# A minibinder against a Rhodobacterales beta/gamma crystallin

Target, a beta/gamma crystallin from Rhodobacterales: MKLNVKTLALVALATCAAVPASANTFLGARMAADTSDVDIISVPGPALVREVRFCVVNCAVHFGDVDVRFAIGTSQDLPVRRIVRPGNCTNWLDLRGPVRNIDEIRFRYQTIVNAGPQAIVTAHGR

Starting binder, 64 residues: DQQRQNMRNMQAMVQYMMTGKPPPGYVSKDGSFAPAKQQYDDDDDDAGRFARRLQRLLREYARQ

The predicted pose of the binder on its target:
Amino acid sequence: MKLNVKTLALVALATCAAVPASANTFLGARMAADTSDVDIISVPGPALVREVRFCVVNCAVHFGDVDVRFAIGTSQDLPVRRIVRPGNCTNWLDLRGPVRNIDEIRFRYQTIVNAGPQAIVTAHGR
Amino acid sequence: DQQRQNMRNMQAMVQYMMTGKPPPGYVSKDGSFAPAKQQYDDDDDDAGRFARRLQRLLREYARQ
């Protein structure tokens, strides 16, 4: 902890901005049932995060771009553009700004289909 | 009692996938599944660990 300054003015800023860096939240999930599609994860209530990560189970998913829509009405395009194998996740992806309130995540994808259960995409924030 | 919010989220997702109905505290909209309110877990919850654990739970649930 670096509190060796005259902190009366800075304490309010540090207190207001103190979101734990390692705190994670599960934003939502959805089946990626089609071989090629655009699907949406709706994120109810305030979801205040600095980074997002996407995980895959059952089947591999080839992500295209992911559009993260913020509650203020703006959005950010994340060029994921990679295959994620089941049991694995993307790296943590930075959102613009220090903290964002996420409203929706729209992801473009193709599944690498097998005869088993359909792919599930999970979204996480921190 | 459940140790972590992430374990609760995983179990709720499995229940939703098997029954088609979100348990209390969760919602489904337009094919997506999410907690009704966001909760933050300060555990060592690696998202990669989440995916592996969820895959295991889905397999075990299917065996029952």
């Amino acid at each position: 902890m670096k509190l060796n300054v005259k902190t009366l003015a800075l304490v309010a800023l540090a207190t207001c901005a103190a979101v734990p860096a390692s705190a994670n939240t599960f934003l939502g999930a959805r089946m990626a049932a089609d071989t090629s599609d655009v699907d949406i994860i709706s994120v109810p209530g305030p979801a205040l995060v600095r980074e997002v990560r996407f995980c895959v189970v059952n089947c591999a998913v080839h992500f295209g771009d992911v559009d993260v829509r913020f509650a203020i009405g703006t959005s950010q395009d994340l060029p994921v553009r990679r295959i994620v194998r089941p049991g694995n996740c993307t790296n943590w992806l930075d959102l613009r700004g220090p903290v964002r309130n996420i409203d929706e995540i729209r992801f473009r994808y193709q599944t690498i289909v097998n005869a088993g259960p359909q792919a599930i995409v999970t979204a996480h924030g921190r | 009692d459940q140790q972590r919010q992430n374990m609760r989220n995983m179990q709720a997702m499995v229940q939703y996938m098997m029954t088609g109905k979100p348990p209390p505290g969760y919602v489904s909209k337009d094919g997506s599944f999410a907690p009704a309110k966001q909760q933050y877990d300060d555990d060592d919850d690696d998202a990669g660990r989440f995916a592996r654990r969820l895959q295991r739970l889905l397999r075990e649930y299917a065996r029952q």

The site spanned the target's strands and adjoining loops. The binder's first helix lay over target Phe26, Ala29 and Met31. A binder strand paired with target Ala29, and the following loop ran along target Asn24 and Thr25. The second helix covered target Arg53, Val57, Gly87 and His124.

All structures and outcomes here were computed, and none was confirmed by experiment. Each round mutated the running best, initially the starting binder.

## The helices and the segment between them

Round 1 combined Ala36Leu+Ala51Gln. Binder Ala36, in the loop, had grazed target Pro44 and Gly45, while Ala51, in the second helix, rested on target Gly87. With this pair, the predicted association deteriorated. No reliable pose emerged, so crowding by either larger side chain could only be suspected.

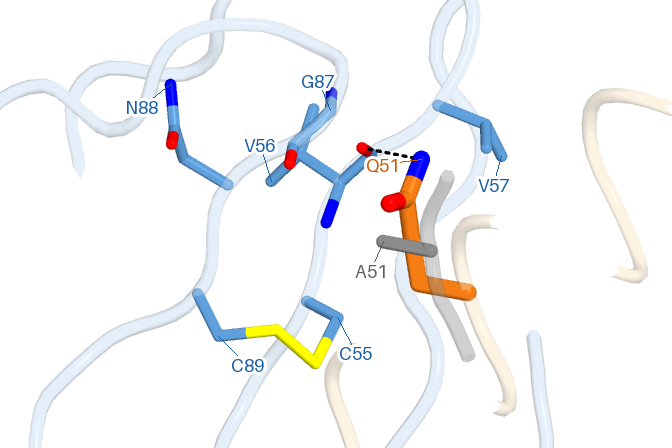
Ala51Gln near target Cys55, Val57 and Gly87, with the old side chain gray, the new one orange and target residues blue. Throughout, dashed lines are the polar contacts of just the one model drawn; a bond that most other predictions lack is treated as absent in the text.

Round 2 tried Asp30Glu+Leu58Phe. Binder Asp30 had hydrogen-bonded through its backbone to target Arg30, and Leu58, late in the second helix, had skimmed target Val57, Asn58 and Ile120. The variant was predicted to match the running best and was not kept. Glu30 preserved the bond, as a backbone interaction would allow. Phe58 settled against target Ile120 and binder Gln38 bonded to the backbone of target Pro44, without evident benefit.

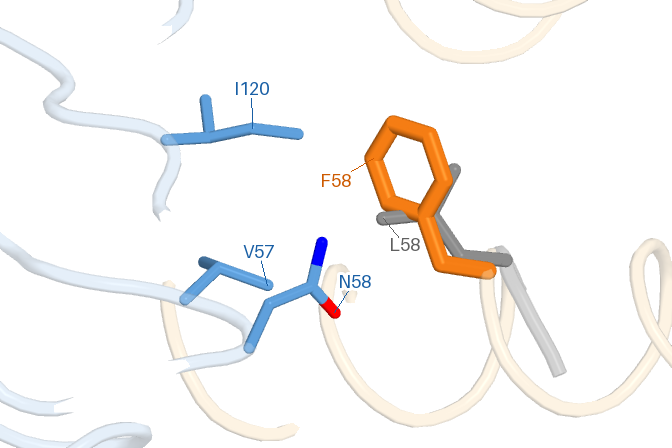
Leu58Phe beside target Val57, Asn58 and Ile120.

Round 3 introduced Met13Gln+Ala34Glu. Binder Met13, in the first helix, had covered target Phe26, Ala29 and Thr122, and strand residue Ala34 had met target Pro44. The pair yielded a far looser binder in prediction, with no dependable pose. Both mutations brought polar groups to largely nonpolar contacts, so either might have shed water without finding a partner.

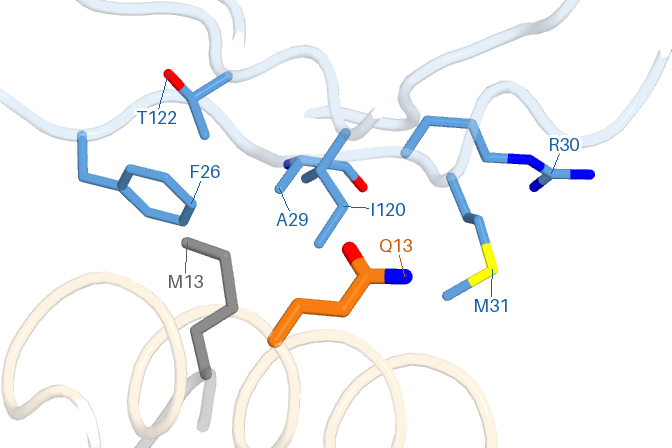
Met13Gln among target Phe26, Ala29, Ile120 and Thr122.

Round 4 tested Ala47Lys at the start of the second helix, where alanine had lain against target Arg53 and His124. This seemed to hurt predicted binding. The complex could not be modelled with confidence, but a long, positive side chain beside the target's arginine was a plausible cause.

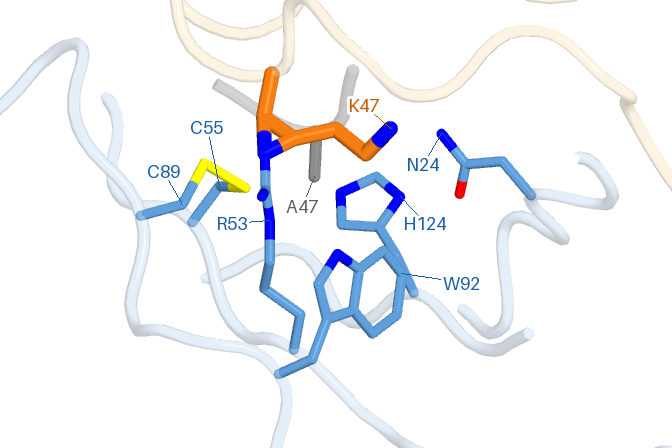
Ala47Lys near target Arg53, Trp92 and His124.

Round 5 paired Met17Phe+Ala47Pro. Binder Met17 had reached target Met31 and Ile120 from the first helix, and Ala47 still sat against target Arg53 and His124. Grafting these onto the running best improved its predicted grip, and both were carried forward. Phe17 extended its coverage to target Ala29 and Arg30, Pro47 added target Trp92, and binder Asp42 met target Pro20. The phenyl ring offered a broad nonpolar face, while proline, compact and uncharged, suits a helix's first turn. Either could have supplied the gain.

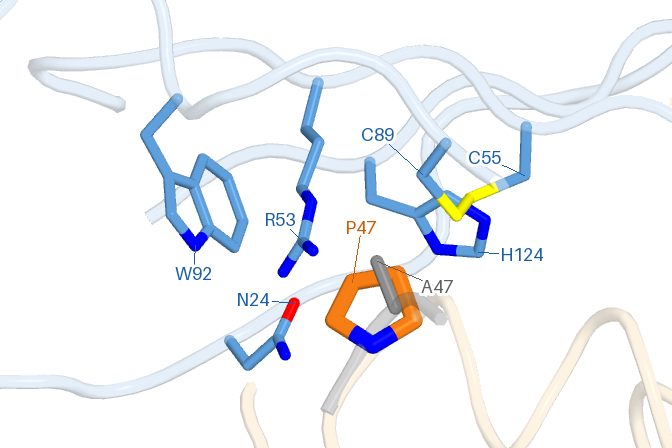
Ala47Pro beside target Arg53, Trp92 and His124.

## The paired strand and the second helix

Round 6 made Phe33Trp, at the binder strand residue that touched target Phe26 and paired backbones with target Ala29. Versus the running best, it was predicted to bind far worse. Trp33 retained those interactions, but binder Phe17 lost target Ala29 and binder Asp42 lost target Pro20. The larger ring may have disturbed the packing around Phe17.

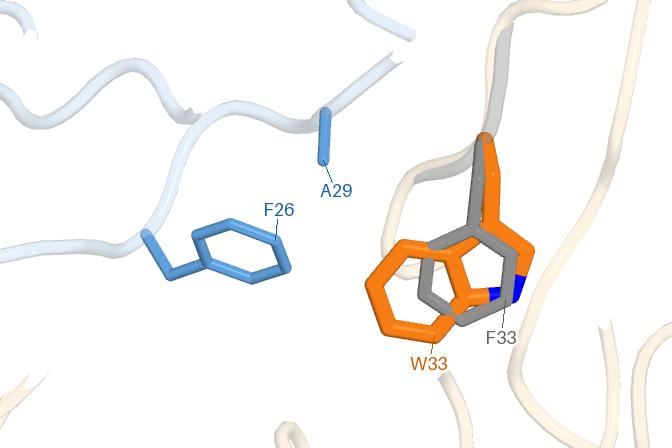
Phe33Trp beside target Phe26 and Ala29.

Round 7 tried Gly48Leu in the second helix, where glycine had only brushed target Cys55, Gly87 and Cys89. The modelled association improved, and this became the running best. Binder Leu48 lay against target Asn88 and Cys89, probably filling vacant space while also favoring the helix more than glycine had. Elsewhere, binder Lys29 gained target Ser42 and binder Asp42 left target Pro20.

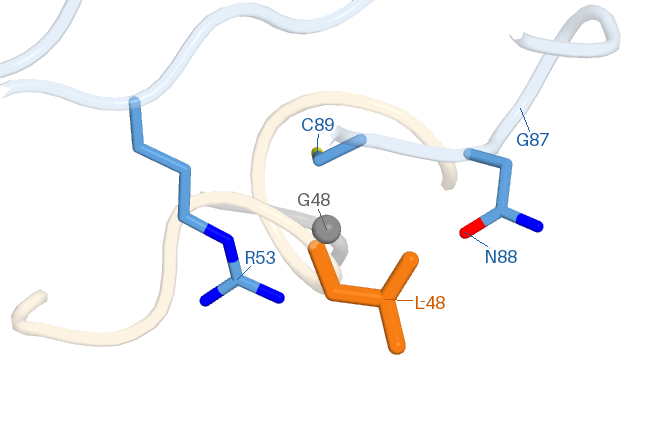
Gly48Leu near target Gly87, Asn88 and Cys89.

## The first helix and the long loop

Round 8 combined Met13Ile+Asp42Lys. Binder Met13 was then touching target Ala29 and Thr122, while loop residue Asp42 had no consistent partner. The variant was predicted to outperform the running best, and both mutations were adopted. Ile13 contacted target Phe26 and Ala29, Lys42 just reached target Ser22, and binder Lys29 slipped off target Ser42. A branched hydrocarbon may have fitted the nonpolar patch better, although the charge reversal in an acidic binder loop could also have contributed.

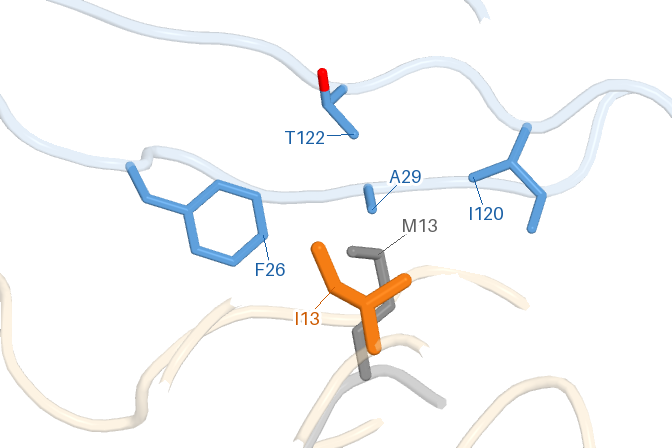
Met13Ile among target Phe26, Ala29, Ile120 and Thr122.

Round 9 introduced Phe33Leu+Gln38Pro. Binder Phe33 had paired with target Ala29. Loop residue Gln38 had touched target Leu27 and Ala47 and hydrogen-bonded to target Thr25 and the Pro44 backbone. The result was an equivalent binder by prediction, and it was set aside. Leu33 maintained the pairing, Pro38 rested on target Pro46 and Ala47, and binder Lys29 regained target Ser42. Nonpolar contact may have offset the lost hydrogen bonds.

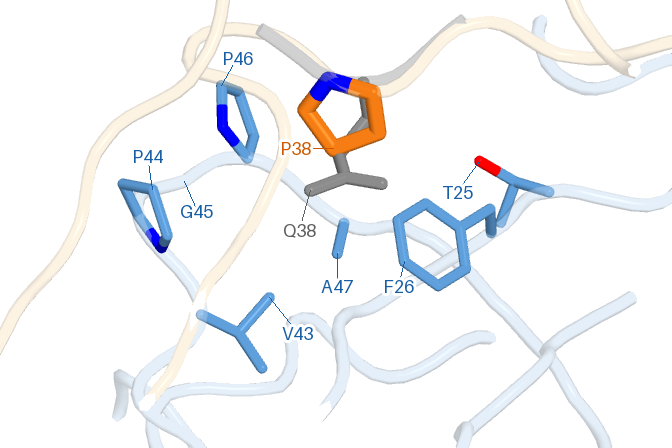
Gln38Pro near target Thr25, Pro44, Pro46 and Ala47.

## Contacts around target Ser42 and Gly87

Round 10 tested Lys29Glu+Ala51Gln. Binder Lys29, in a short strand, had lightly touched target Ser42, and Ala51 had nestled against target Cys55 and Gly87. The pair appeared to hurt predicted binding severely. Glu29 remained peripheral, while Gln51 spread onto target Val56 and Val57 and bonded to the Val56 backbone. These added contacts did not explain the loss. As in round 1, glutamine may have been too large, but it was never tested alone.

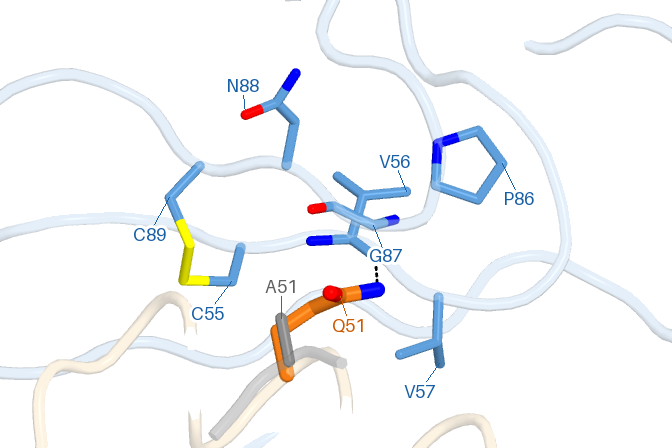
Ala51Gln among target Cys55, Val56, Val57 and Gly87.

Round 11 paired Ala34Leu+Tyr40His. Binder Ala34 had adjoined target Pro44, while loop residue Tyr40 had leaned on target Thr25 and hydrogen-bonded to the backbone of target Leu48. Grafting these in greatly loosened the modelled grip. Leu34 added target Ser42 and binder Ser32 bonded to target Ile40, but His40 found no steady partner. Binder residues 38, 39 and 41 also lost their hydrogen bonds to target Thr25 and Asn24. Tyrosine may have anchored the loop, or leucine may have displaced it.

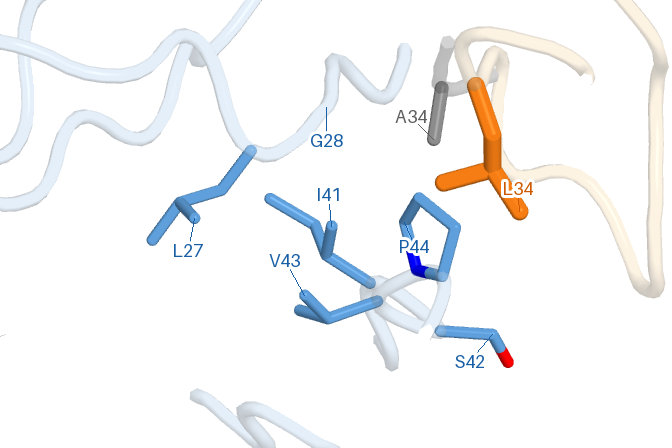
Ala34Leu near target Ile41, Ser42 and Pro44.

Round 12 made Arg52Ile in the second helix, where arginine had lain over target Gly87. Versus the running best, it was expected to bind about equally well, and arginine stayed. Ile52 hardly reached target Gly87, suggesting that neither that contact nor the positive charge mattered much.

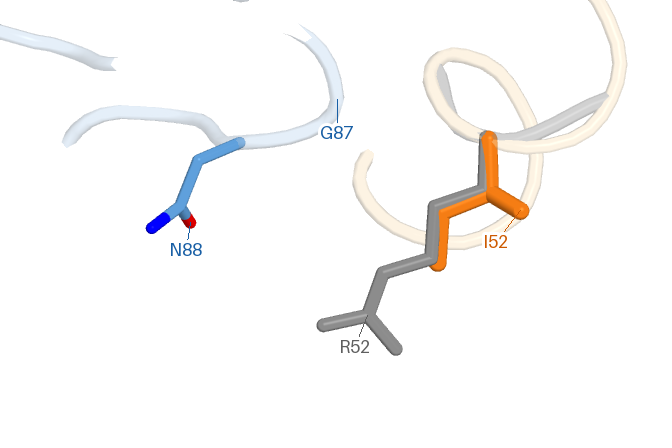
Arg52Ile beside target Gly87 and Asn88.

Round 13 tried Ala51Gly, removing the binder methyl group that met target Cys55 and Gly87. The computed association weakened. Gly51 lost that packing and merely grazed target Val57, and it probably made the helix less stable too. Together with the glutamine variants, this suggested a space suited to alanine.

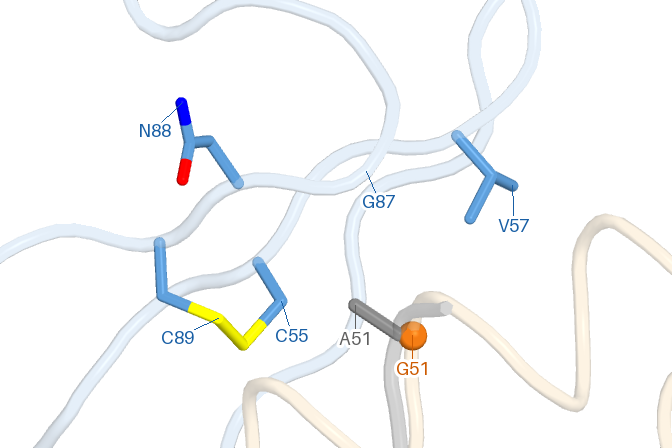
Ala51Gly near target Cys55, Val57 and Gly87.

Round 14 combined Ala34Asp+Leu54Ile. Binder Ala34 had contacted target Pro44, and Leu54, in the second helix, target Val57. The running best was predicted to remain by far the better binder, and the variant had no trustworthy pose. Aspartate, like glutamate and leucine before it, may have outgrown position 34, though isoleucine's branching could also have upset the helix.

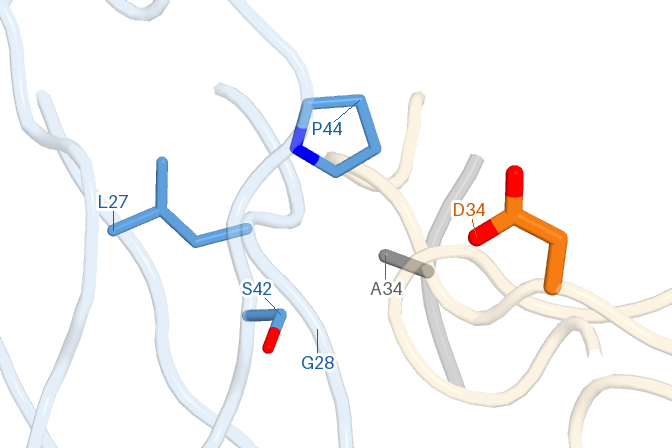
Ala34Asp, laid onto the earlier design's pose, near target Ser42 and Pro44.

## The target's sheet face and its borders

Round 15 introduced Asn9Gly+Phe17Trp in the first helix. Binder Asn9 had touched target Phe26, and Phe17 had spanned target Ala29, Arg30, Met31 and Ile120. The pair yielded a looser predicted binder. Gly9 scarcely met Phe26 and Trp17 lost Ala29, although binder Arg52 gained a bond to the target Gly87 backbone. A more flexible helix or an ill-fitting ring could have been responsible.

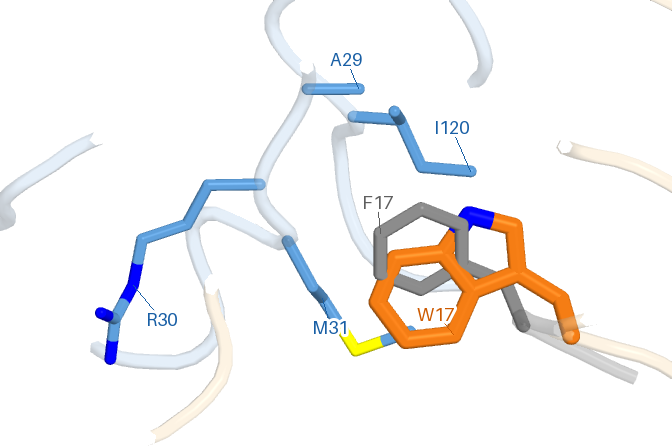
Phe17Trp against target Ala29, Arg30, Met31 and Ile120.

Round 16 tested Tyr40Arg+Phe50Trp. Binder Tyr40 had engaged target Thr25 and Leu48, while Phe50, in the second helix, had covered target Thr122 and His124. This seemed to harm modelled binding. Arg40 bonded to the backbones of target Ala23 and Leu48 and touched target Arg126. Trp50 added target Phe26, and binder Gln38 added target Pro46. Losing the ring on Thr25, bringing like charges together or crowding position 50 might have outweighed these gains.

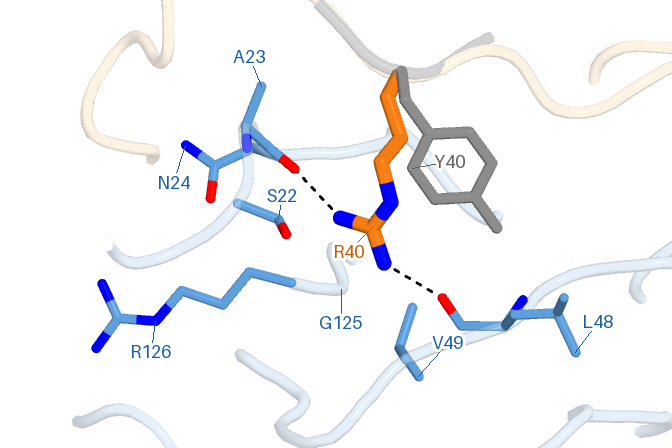
Tyr40Arg near target Ala23, Leu48 and Arg126.

Round 17 made Phe33Tyr, adding a hydroxyl to the binder residue paired with target Ala29. Grafting it onto the running best sharply loosened the predicted grip. Tyr33 kept the pairing and pressed against Ala29, while binder Phe17 lost target Ala29 and Arg30. Binder Arg52 gained bonds to target Gly87 and Asn88. Since tryptophan had also cost Phe17 contact, whereas leucine had been tolerated, larger rings here probably competed with Phe17 for space.

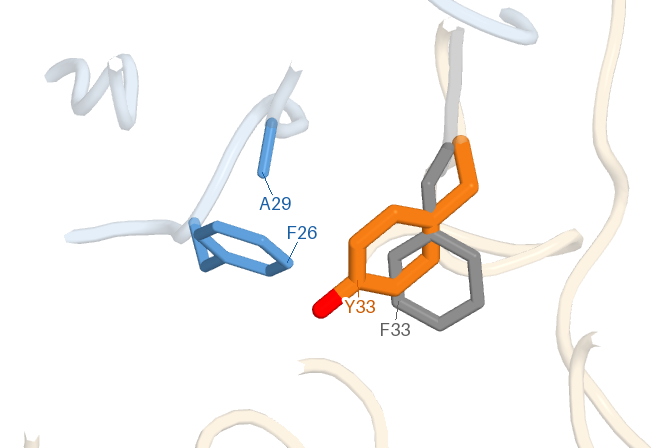
Phe33Tyr beside target Phe26 and Ala29.

Round 18 paired Phe17Leu+Leu58Lys. Binder Phe17 had covered the patch from target Ala29 to Met31, along with Ile120, and Leu58 had rested on target Val57. Versus the running best, the variant was predicted to bind much worse. Leu17 retained only Ile120, and Lys58 shifted to target Asn58 and Ile120. Binder Gln55 lost a hydrogen bond to target Asn58, while binder Arg52 gained one to target Gly87. Reduced coverage at 17 was a likely cost, though charge at 58 could have added to it.

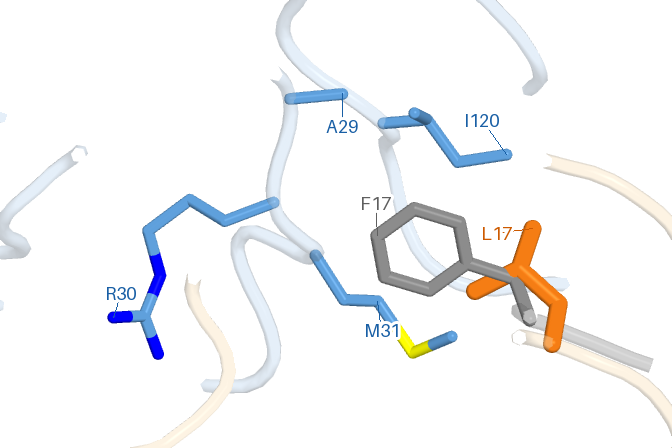
Phe17Leu near target Ala29, Arg30, Met31 and Ile120.

Round 19 tried Gly31Val+Arg52Leu. Binder Gly31, just before the paired strand, had skirted target Ala29, Arg30 and Met31, and Arg52 had touched target Gly87. The predicted association deteriorated greatly, and no convincing pose was found. Because position 52 had accepted isoleucine, suspicion fell mainly on valine, which may have lacked the room or backbone freedom that glycine had.

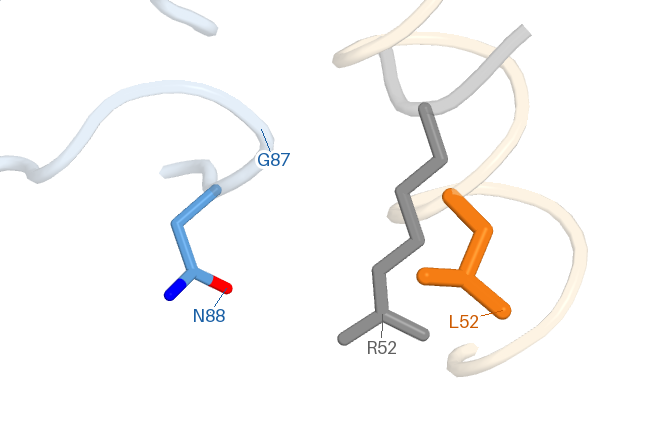
Arg52Leu, laid onto the earlier design's pose, near target Gly87 and Asn88.

## The whole interface

The best design came from round 8 and carried Met13Ile+Met17Phe+Asp42Lys+Ala47Pro+Gly48Leu. It was predicted to bind far better than the starting binder, with a confidently modelled interface.

Final binder: DQQRQNMRNMQAIVQYFMTGKPPPGYVSKDGSFAPAKQQYDKDDDDPLRFARRLQRLLREYARQ

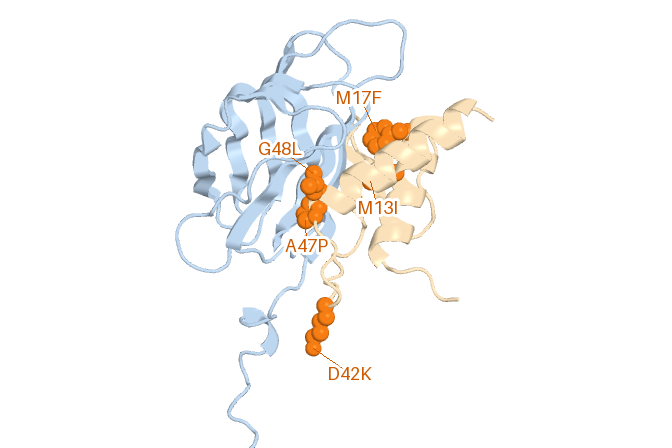
The final complex, with the target pale blue, the binder pale orange and side chains that differ from the start as orange spheres.

The predictions favored nonpolar coverage of the target's sheet, with binder Ile13 over target Phe26 and Ala29, and binder Phe17 across target Ala29, Arg30, Met31 and Ile120. In the second helix they favored Pro47 against target Arg53, Trp92 and His124, Leu48 against target Asn88 and Cys89, and a small Ala51 against target Cys55 and Gly87. Of the adopted mutations, only Gly48Leu was tested alone.

Between the helices, the favored design kept its backbone bonds to target Asn24, Thr25 and Ala29, along with small binder residues at 31 and 34 and tyrosine at 40, although these side chains were changed only in pairs. Binder positions 30, 38 and 52 appeared more forgiving. The clearest things to avoid were tyrosine or tryptophan at binder position 33, lysine at 47 and glycine at 51. Added contacts alone did not ensure better predicted binding, particularly when neighboring residues lost theirs.